Engineer: The surface our binder covers is mostly helical, with leucines and valines among polar side chains and a strand and loop alongside. It belongs to a DUF4947 domain-containing protein from Streptococcus, and the design is a 92-residue minibinder.

The target, possibly one domain of the full protein, is: MGCSSDGLPEDANHAKKDKIYATGDAKVYYQSYESGGFEAQIPEFKGYTQEKVKSIFGEPEKVSTDLASEYEAFQNKELENLKRLVQEQKINTEQARAFLAGVVDISQASRLQNTYTIYSYKNEQISIIFSQEGELLYVTPDPDYLYFK

The starting binder is: ERSLFHLSPEERERVLEEMARRFEEAREAHPEIYDEEDDAVLLNFLMRLAAADEEMAILFLQFLEEGEGEGGGEPLLREVRRAIRRIRRRRQ

A model of the two together, with the target as the first chain:
Amino acid sequence: MGCSSDGLPEDANHAKKDKIYATGDAKVYYQSYESGGFEAQIPEFKGYTQEKVKSIFGEPEKVSTDLASEYEAFQNKELENLKRLVQEQKINTEQARAFLAGVVDISQASRLQNTYTIYSYKNEQISIIFSQEGELLYVTPDPDYLYFK
Amino acid sequence: ERSLFHLSPEERERVLEEMARRFEEAREAHPEIYDEEDDAVLLNFLMRLAAADEEMAILFLQFLEEGEGEGGGEPLLREVRRAIRRIRRRRQ
């Protein structure tokens, strides 16, 4: 029994090299300054550097850092992907809330002119998004790119 | 479950009204930020509600699942705007 079907890897070095895996138990707390805090569970990623991601998926089709001009398109395409997952019954409510929280965070930050690095794959259907510090923040939940269960 | 995202018509109306009410509170507090006629702003706000509240998530996802055409949010935005207008009329 070499395969753990219910455990998450400790980091990217212990994950399979075929897609991105969340690591450990993760809890992300989102807080809106004006409306109070809220809390959602979102995948945590450890060790998924830009170099590591490129080693898994190859060079991105496009690299962008201009979120302000693209945030509306980003929201819409992520909702199209989420719609597909919902219609195909591949996610539950908690997973959907986690992915919505991620889309909201990225979209809100782009309205404030925060700098991200966005790698695009699969004819721009997939966004893999890194903070200015190179930390992996978001992966479009497509089964070929992100393990979620 | 065949559908994880099911509210009865009566439940949908109650949750829609609550979403609209929450938006109006935010707009009254910060009118420079919130404008329901800006699709991106309203959509972002509703996604934030859905991320924070399971019942609102169910409604959001039900609209998303049932929606026709492109995009995921336009039918929900239309219904929330209608509810916002109802709230404003009652306060006049």
């Amino acid at each position: 029994m070499g395969c753990s079907s219910d455990g998450l890897p400790e980091d990217a070095n212990h994950a399979k090299k075929d897609k991105i895996y969340a690591t450990g138990d993760a809890k992300v707390y989102y807080q809106s300054y004006e409306s109070g805090g809220f809390e959602a569970q979102i995948p945590e990623f450890k060790g998924y550097t830009q170099e590591k991601v490129k080693s898994i998926f190859g060079e991105p089709e496009k690299v962008s850092t201009d979120l302000a001009s693209e945030y509306e398109a980003f929201q819409n395409k992520e909702l199209e992907n989420l719609k597909r997952l919902v219609q195909e019954q591949k996610i539950n409510t908690e997973q959907a809330r986690a992915f919505l929280a991620g889309v909201v965070d990225i979209s809100q930050a782009s309205r404030l002119q925060n700098t991200y690095t966005i790698y695009s794959y699969k004819n721009e259907q997939i966004s893999i998004i890194f903070s200015q510090e190179g930390e992996l923040l978001y992966v479009t939940p497509d089964p070929d790119y992100l393990y979620f269960k | 479950e065949r559908s994880l995202f099911h509210l009865s018509p009566e439940e949908r109306e109650r949750v829609l009204e609550e979403m609209a009410r929450r938006f109006e509170e935010a707009r009254e507090a910060h009118p420079e930020i919130y404008d329901e006629e800006d699709d991106a702003v309203l959509l972002n706000f509703l996604m934030r509600l859905a991320a924070a509240d399971e019942e609102m998530a169910i409604l959001f996802l039900q609209f998303l699942e049932e929606g026709e055409g492109e995009g995921g949010g336009e039918p929900l935005l239309r219904e929330v705007r209608r509810a916002i207008r109802r709230i404003r009329r009652r306060r006049q």

How do they meet?

Analyst: The structures are models, so every effect on binding is a prediction too, with nothing measured. In the binder's second helix, M47 rests against target L79, L100, V103 and V104, while N44 hydrogen bonds to target Q75. In the third helix, F60, L61 and L64 extend the nonpolar contact. Each mutant is built on, and compared with, the best design so far, the incumbent.

Engineer: What happens with L4D, R48D and E70N?

Analyst: The combination is computed to be strongly unfavorable. In the incumbent, binder L4 touches target N92, and binder E70 grazes target E80. Binder R48 hydrogen bonds to target S32 and lies against F38 and V104. Aspartate there reverses the charge and shortens the reach, but the mutant has no reliable placement, and no single replacement can be blamed.

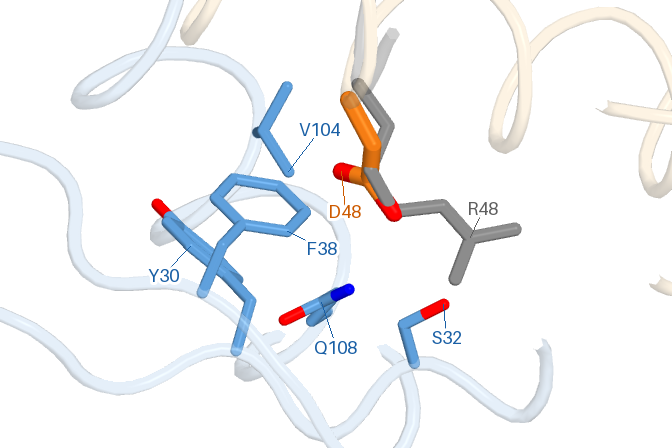
R48D is shown with the old side chain gray, the new one orange, and target Y30, S32, F38, V104 and Q108 blue. Only one of the repeated predictions is pictured each time, with dashes for its possible hydrogen bonds; some don't hold up in repeat predictions, and the text doesn't count them.

Engineer: How about M47Y, A52L and E65I?

Analyst: These are also computed to be highly unfavorable. Binder M47 normally fills the leucine and valine patch, A52 meets target F38 and R97, and E65 meets target V86 and Q87. Larger side chains at 47 and 52 might crowd the interface, though no dependable complex emerges to confirm that.

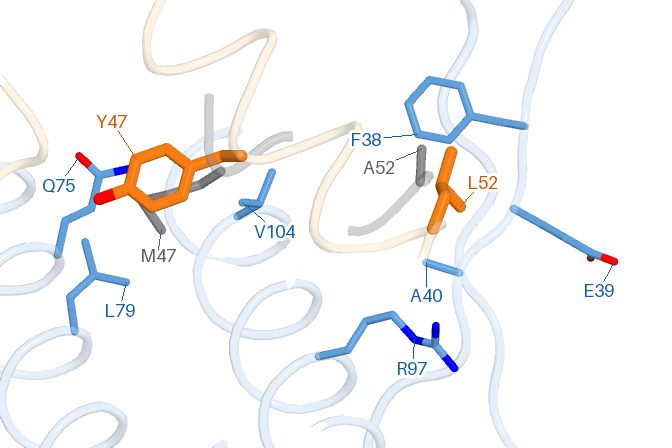
M47Y and A52L appear with target F38, L79, R97 and V104.

Engineer: And E65A alone?

Analyst: Even alone, it is computed to be very unfavorable. E65, in the binder's third helix, leans on target V86 and has a backbone hydrogen bond with Q87. Alanine retains the backbone, so the longer side chain or its charge presumably matters. The mutant's position is too uncertain to say which.

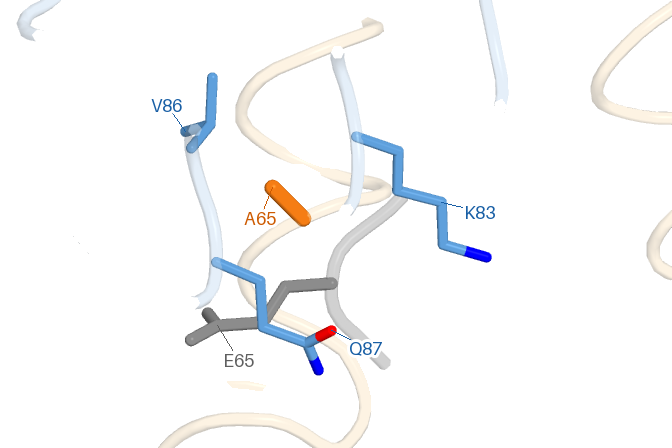
E65A is drawn with target K83, V86 and Q87.

Engineer: What do N44W, E70H and G72I give?

Analyst: A mutant computed to be unfavorable by a wide margin. Binder loop residues E70 and G72 only brush target E80 and L79, whereas N44 hydrogen bonds to target Q75. Tryptophan may be too bulky for that polar contact, but the replacements come together and leave no trustworthy pose.

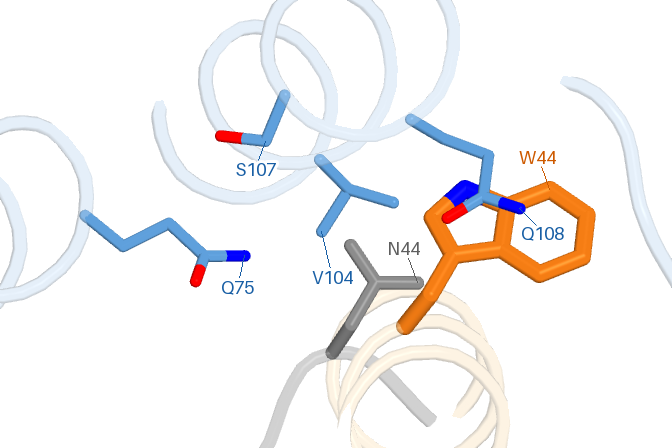
N44W is shown with target Q75, V104, S107 and Q108.

Engineer: What about F5Y, N44S and M47W?

Analyst: That set is computed to be strongly unfavorable. It alters binder F5, which touches target T93, along with both second-helix positions. Serine might fall short of target Q75, and tryptophan might overfill the patch that flexible methionine fits. Both ideas are inferences, since the binder cannot be placed with confidence.

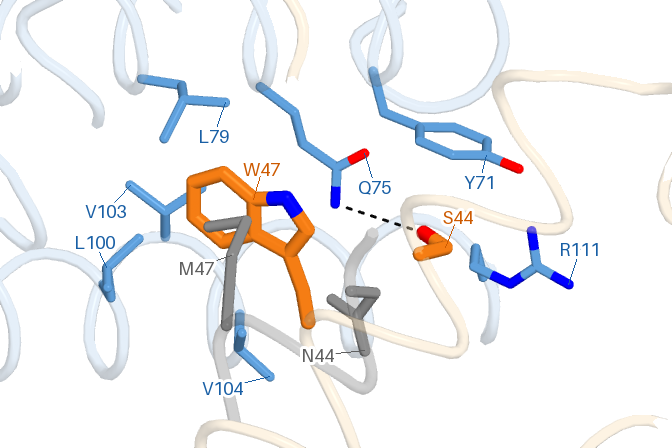
M47W and N44S appear with target Q75, L79, L100, V103 and V104.

Engineer: And F5E, H30Y and M47A?

Analyst: Together they are computed to be unfavorable, so the starting design remains the incumbent. Binder A47 reaches only target L100, giving up L79, V103 and V104. Binder E5 merely skims target T93, and Y30 loses histidine's faint contact with target E34. Reduced nonpolar burial at 47 is a plausible cause, though it is not isolated.

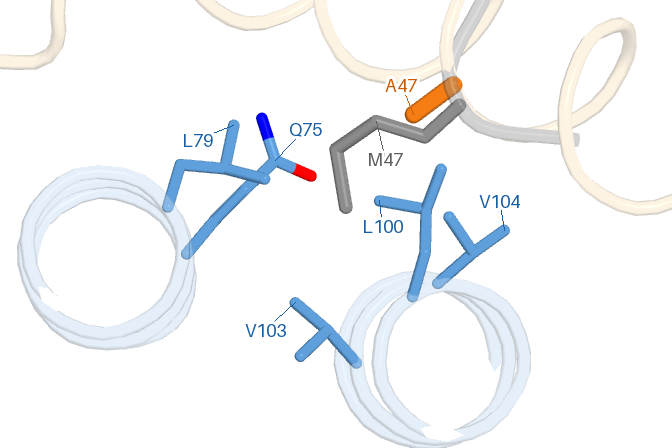
M47A is drawn with target Q75, L79, L100, V103 and V104.

Engineer: What does S3L do?

Analyst: It is computed to be favorable and becomes the incumbent. Serine in this binder loop has no persistent target contact, and leucine only grazes target Q89. Elsewhere, binder G67 gains a backbone hydrogen bond to target Q87. These small differences do not clearly explain the gain.

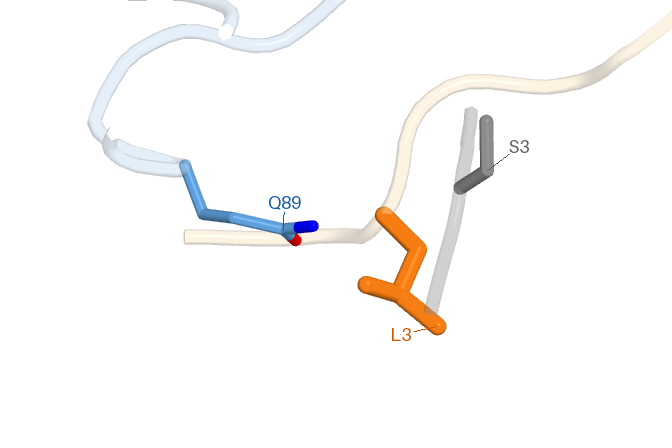
S3L is shown near target Q89, with the old binder laid onto the new pose.

Engineer: With L3 carried forward, what about E1S, L61Y and E70Q?

Analyst: The effect is computed to be very unfavorable. Binder E1 and E70 hardly meet the target, while L61 sits against target T93 and A96. Tyrosine could put a hydroxyl where it lacks a partner, but there is no credible pose to inspect, and the two lost negative charges may also matter.

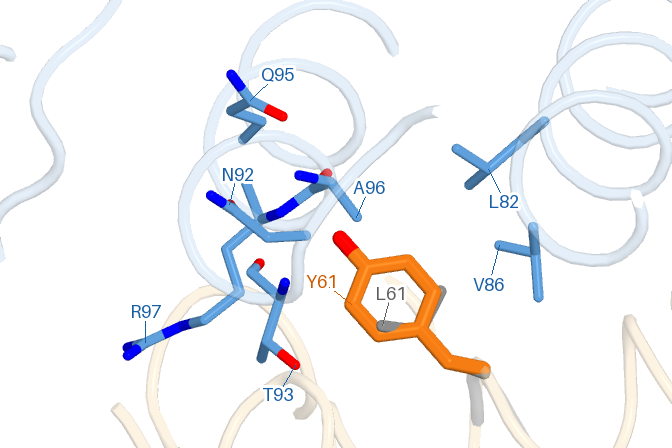
L61Y, laid onto the earlier design's pose, appears with target L82, V86, T93 and A96.

Engineer: How does L64N fare?

Analyst: This replacement is computed to be unfavorable. Binder L64 lies against target L82 and K83, whereas asparagine holds no stable contact. The binder also loses packing between its M47 and target L79, its L61 and target T93, and its E65 and target V86. Leucine probably suits the target's leucine and the carbon stem of its lysine, helping seat the third helix.

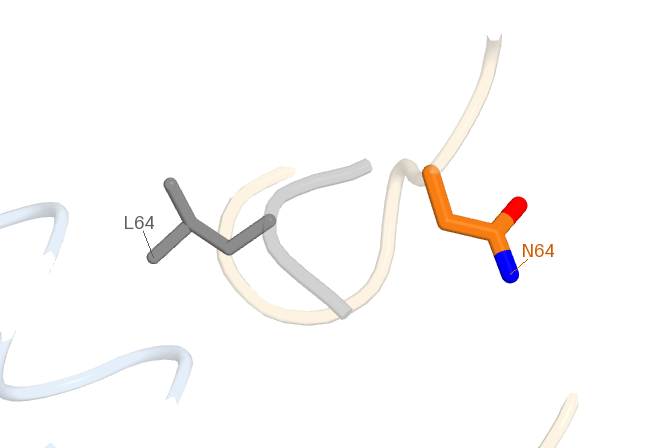
L64N is shown with the old binder laid onto the new pose and no target residue near enough to draw.

Engineer: And A51V?

Analyst: It is computed to be about neutral and is not kept. Valine preserves the backbone hydrogen bond to target R97 and the contact with A101, and adds target F38 and L100. Binder L3 also picks up target K90 and I91. There seems to be room for a slightly larger side chain, but the extra contact brings no predicted benefit.

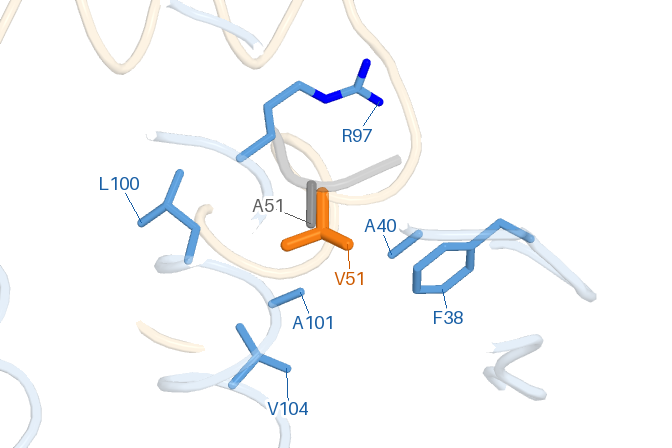
A51V is drawn with target F38, R97, L100 and A101.

Engineer: What comes of M47L, A50Q and L61V?

Analyst: They are computed to be sharply unfavorable. In the incumbent, binder M47 spans the nonpolar patch and target Q75, A50 has a backbone hydrogen bond to target R97, and L61 meets target T93 and A96. The mutant finds no convincing position. Since 47 and 61 stay hydrophobic, shape and reach may matter there, although glutamine at 50 could equally be responsible.

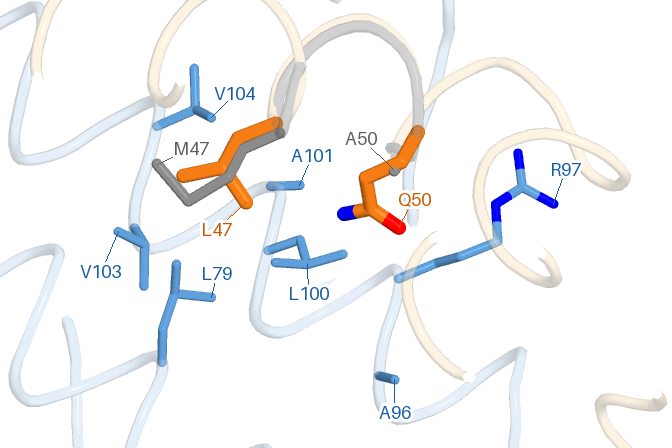
M47L and A50Q, laid onto the earlier design's pose, appear with target L79, R97, L100, V103 and V104.

Engineer: What about L43E?

Analyst: Glutamate there is computed to be strongly unfavorable. Binder L43, in the second helix, rests on target L79, while E43 only brushes L79 and Q75. Contacts rearrange elsewhere: binder I33 and F45 gain target Y33 and E34, but the losses include binder A50's backbone bond to target R97. A charge beside the target's leucine probably sheds water without adequate compensation.

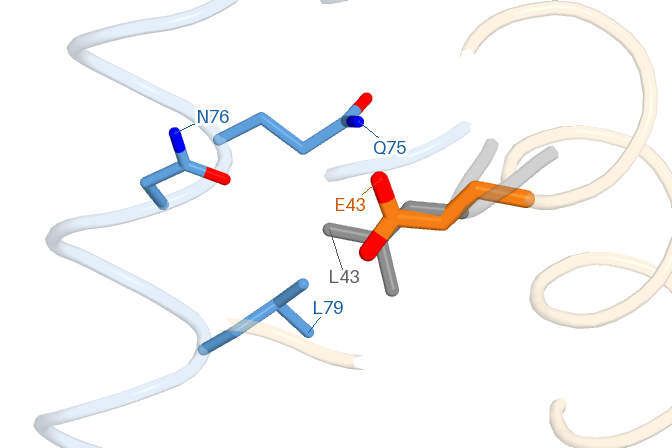
L43E is shown with target Q75, N76 and L79.

Engineer: And N44Q, L61F and G73P?

Analyst: This mutant is computed to be favorable, and all three replacements join S3L in the incumbent. Binder Q44 keeps the hydrogen bond to target Q75, adds bonds to S107 and R111, and lies against V104 and Q108. Its extra methylene plausibly brings the amide within reach of those polar partners. Binder F61 retains target A96 and trades T93 for L82 and K83, whose carbon chains can suit a ring. Binder P73 has no lasting target contact, where glycine grazed target L79.

The pose also shifts. Binder R48 gains a salt bridge with target D105 and a hydrogen bond to Q108, and binder E65 settles against target Q87. Meanwhile, binder A40 and L43 lose their packing on target E72 and L79, and binder A50 loses its bond to target R97. The credit belongs to the set.

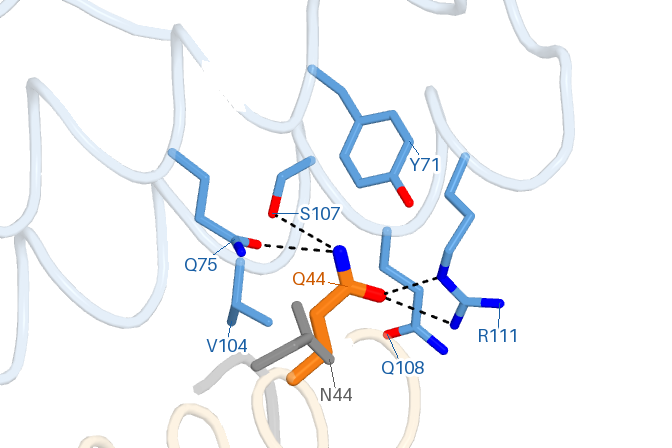
N44Q is drawn with target Q75, V104, S107, Q108 and R111.

Engineer: On that background, what does Q44L do?

Analyst: It is computed to be highly unfavorable. Leucine still touches target S107 and Q108, but its side chain cannot hydrogen bond to Q75, S107 or R111. Binder R48 also loses its salt bridge to target D105. Because leucine is of broadly similar size, this single replacement suggests that the amide is what the site rewards.

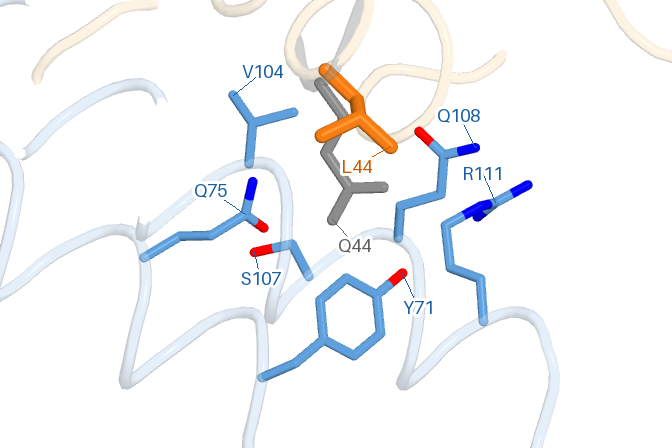
Q44L appears with target Q75, S107, Q108 and R111.

Engineer: How about V41Y?

Analyst: Tyrosine at 41 is computed to be unfavorable. Binder V41 scarcely reaches target R111, while tyrosine presses against it and forms a hydrogen bond. Binder I33 also gains target Y33. However, binder Q44 loses its bond to target S107, and binder L4 leaves target T93. The new ring may disturb a more useful arrangement one helical turn away.

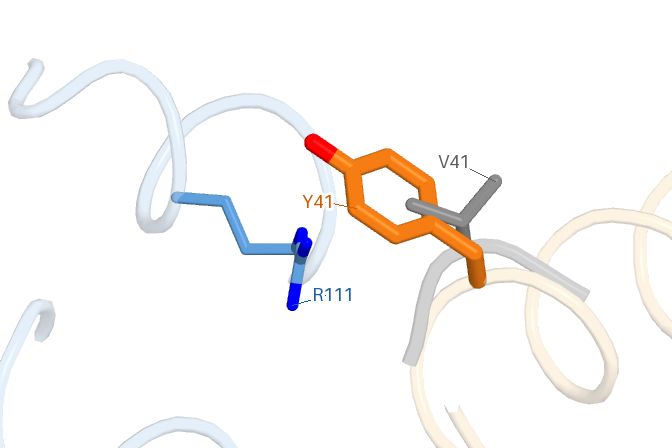
V41Y is shown with target R111.

Engineer: What happens with L3G, E25D and Q44A?

Analyst: The three are computed to be unfavorable together. Binder position 3 has no steady contact either way. E25, in the binder's first helix, hydrogen bonds to target S32 and the backbone of E34 and S35, and lies against Y33 and E34, despite the latter's like charge. The shorter aspartate only skims E34. Binder A44 retains just target Q108, and binder R48 loses its links to target D105 and Q108. Lost polar reach at either 25 or 44 could explain the result.

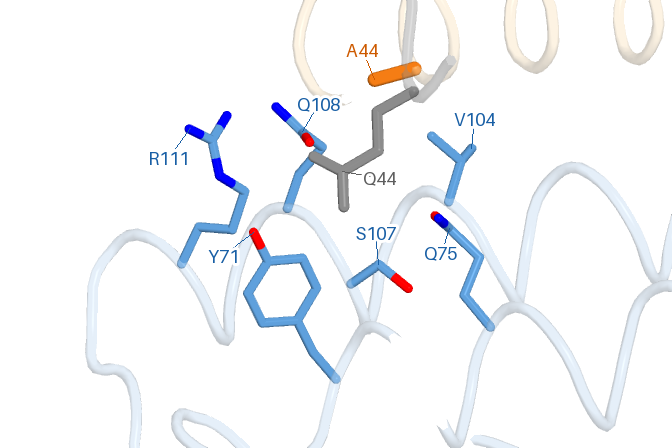
Q44A is drawn with target Q75, V104, S107, Q108 and R111.

Engineer: And L43A?

Analyst: It is computed to be essentially neutral, so the incumbent stays. In this pose, leucine and alanine alike only graze target Q75. Binder A40 gains target Y71, while binder L4 loses target T93. Bulk at 43 now seems dispensable, which is compatible with a charge there being costly in the earlier pose.

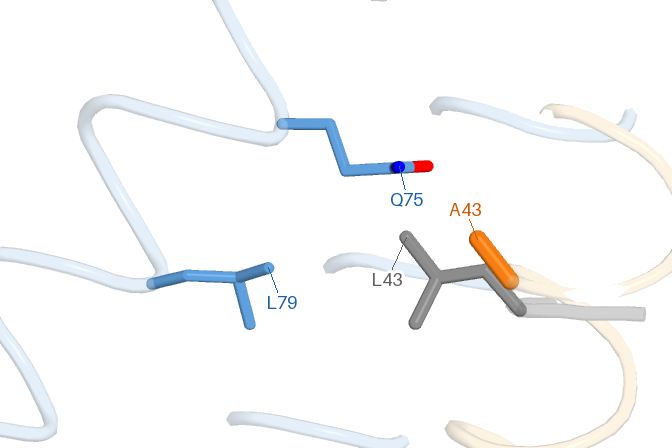
L43A appears with target Q75 and L79.

Engineer: Which design comes out best overall?

Analyst: The one carrying S3L, N44Q, L61F and G73P. It is computed to be far more favorable than the start, with a confidently predicted interface.

Its sequence is: ERLLFHLSPEERERVLEEMARRFEEAREAHPEIYDEEDDAVLLQFLMRLAAADEEMAILFFQFLEEGEGEGGPEPLLREVRRAIRRIRRRRQ

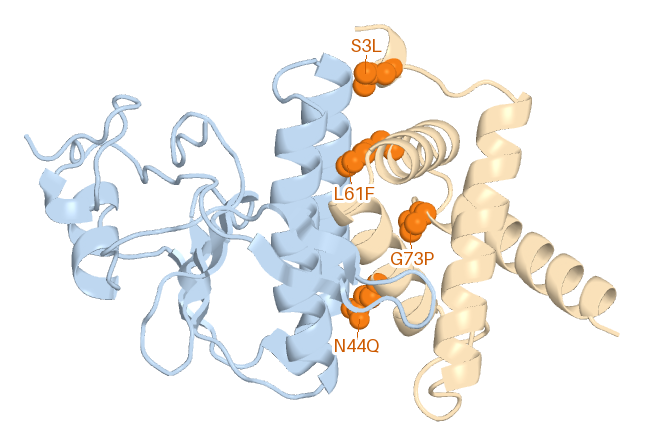
The whole final complex shows the target in pale blue and the binder in pale orange, with side chains that differ from the start as orange spheres.

Engineer: So what does this target want from a binder?

Analyst: The predictions favor a hydrophobic center bordered by long polar side chains. Binder M47 and F60 cover the patch around target L79 and L100, with binder F61 and L64 continuing toward target K83. Methionine is the safest choice at 47, although it is never replaced alone. Small residues suffice at binder 51 and 52, where the backbone bonds to target R97.

Around that center, they favor binder glutamine at 44 for target Q75, S107 and R111, arginine at 48 for target D105, and glutamate at 65 beside target K83 and Q87. Binder glutamate at 25 suits the target loop from S32 to S35, on less direct evidence, and leucine at binder 3 helps for unclear reasons.

They argue against leucine at binder 44, glutamate at 43, asparagine at 64, alanine at 65 and tyrosine at 41. An added contact needs to be weighed against the ones it displaces.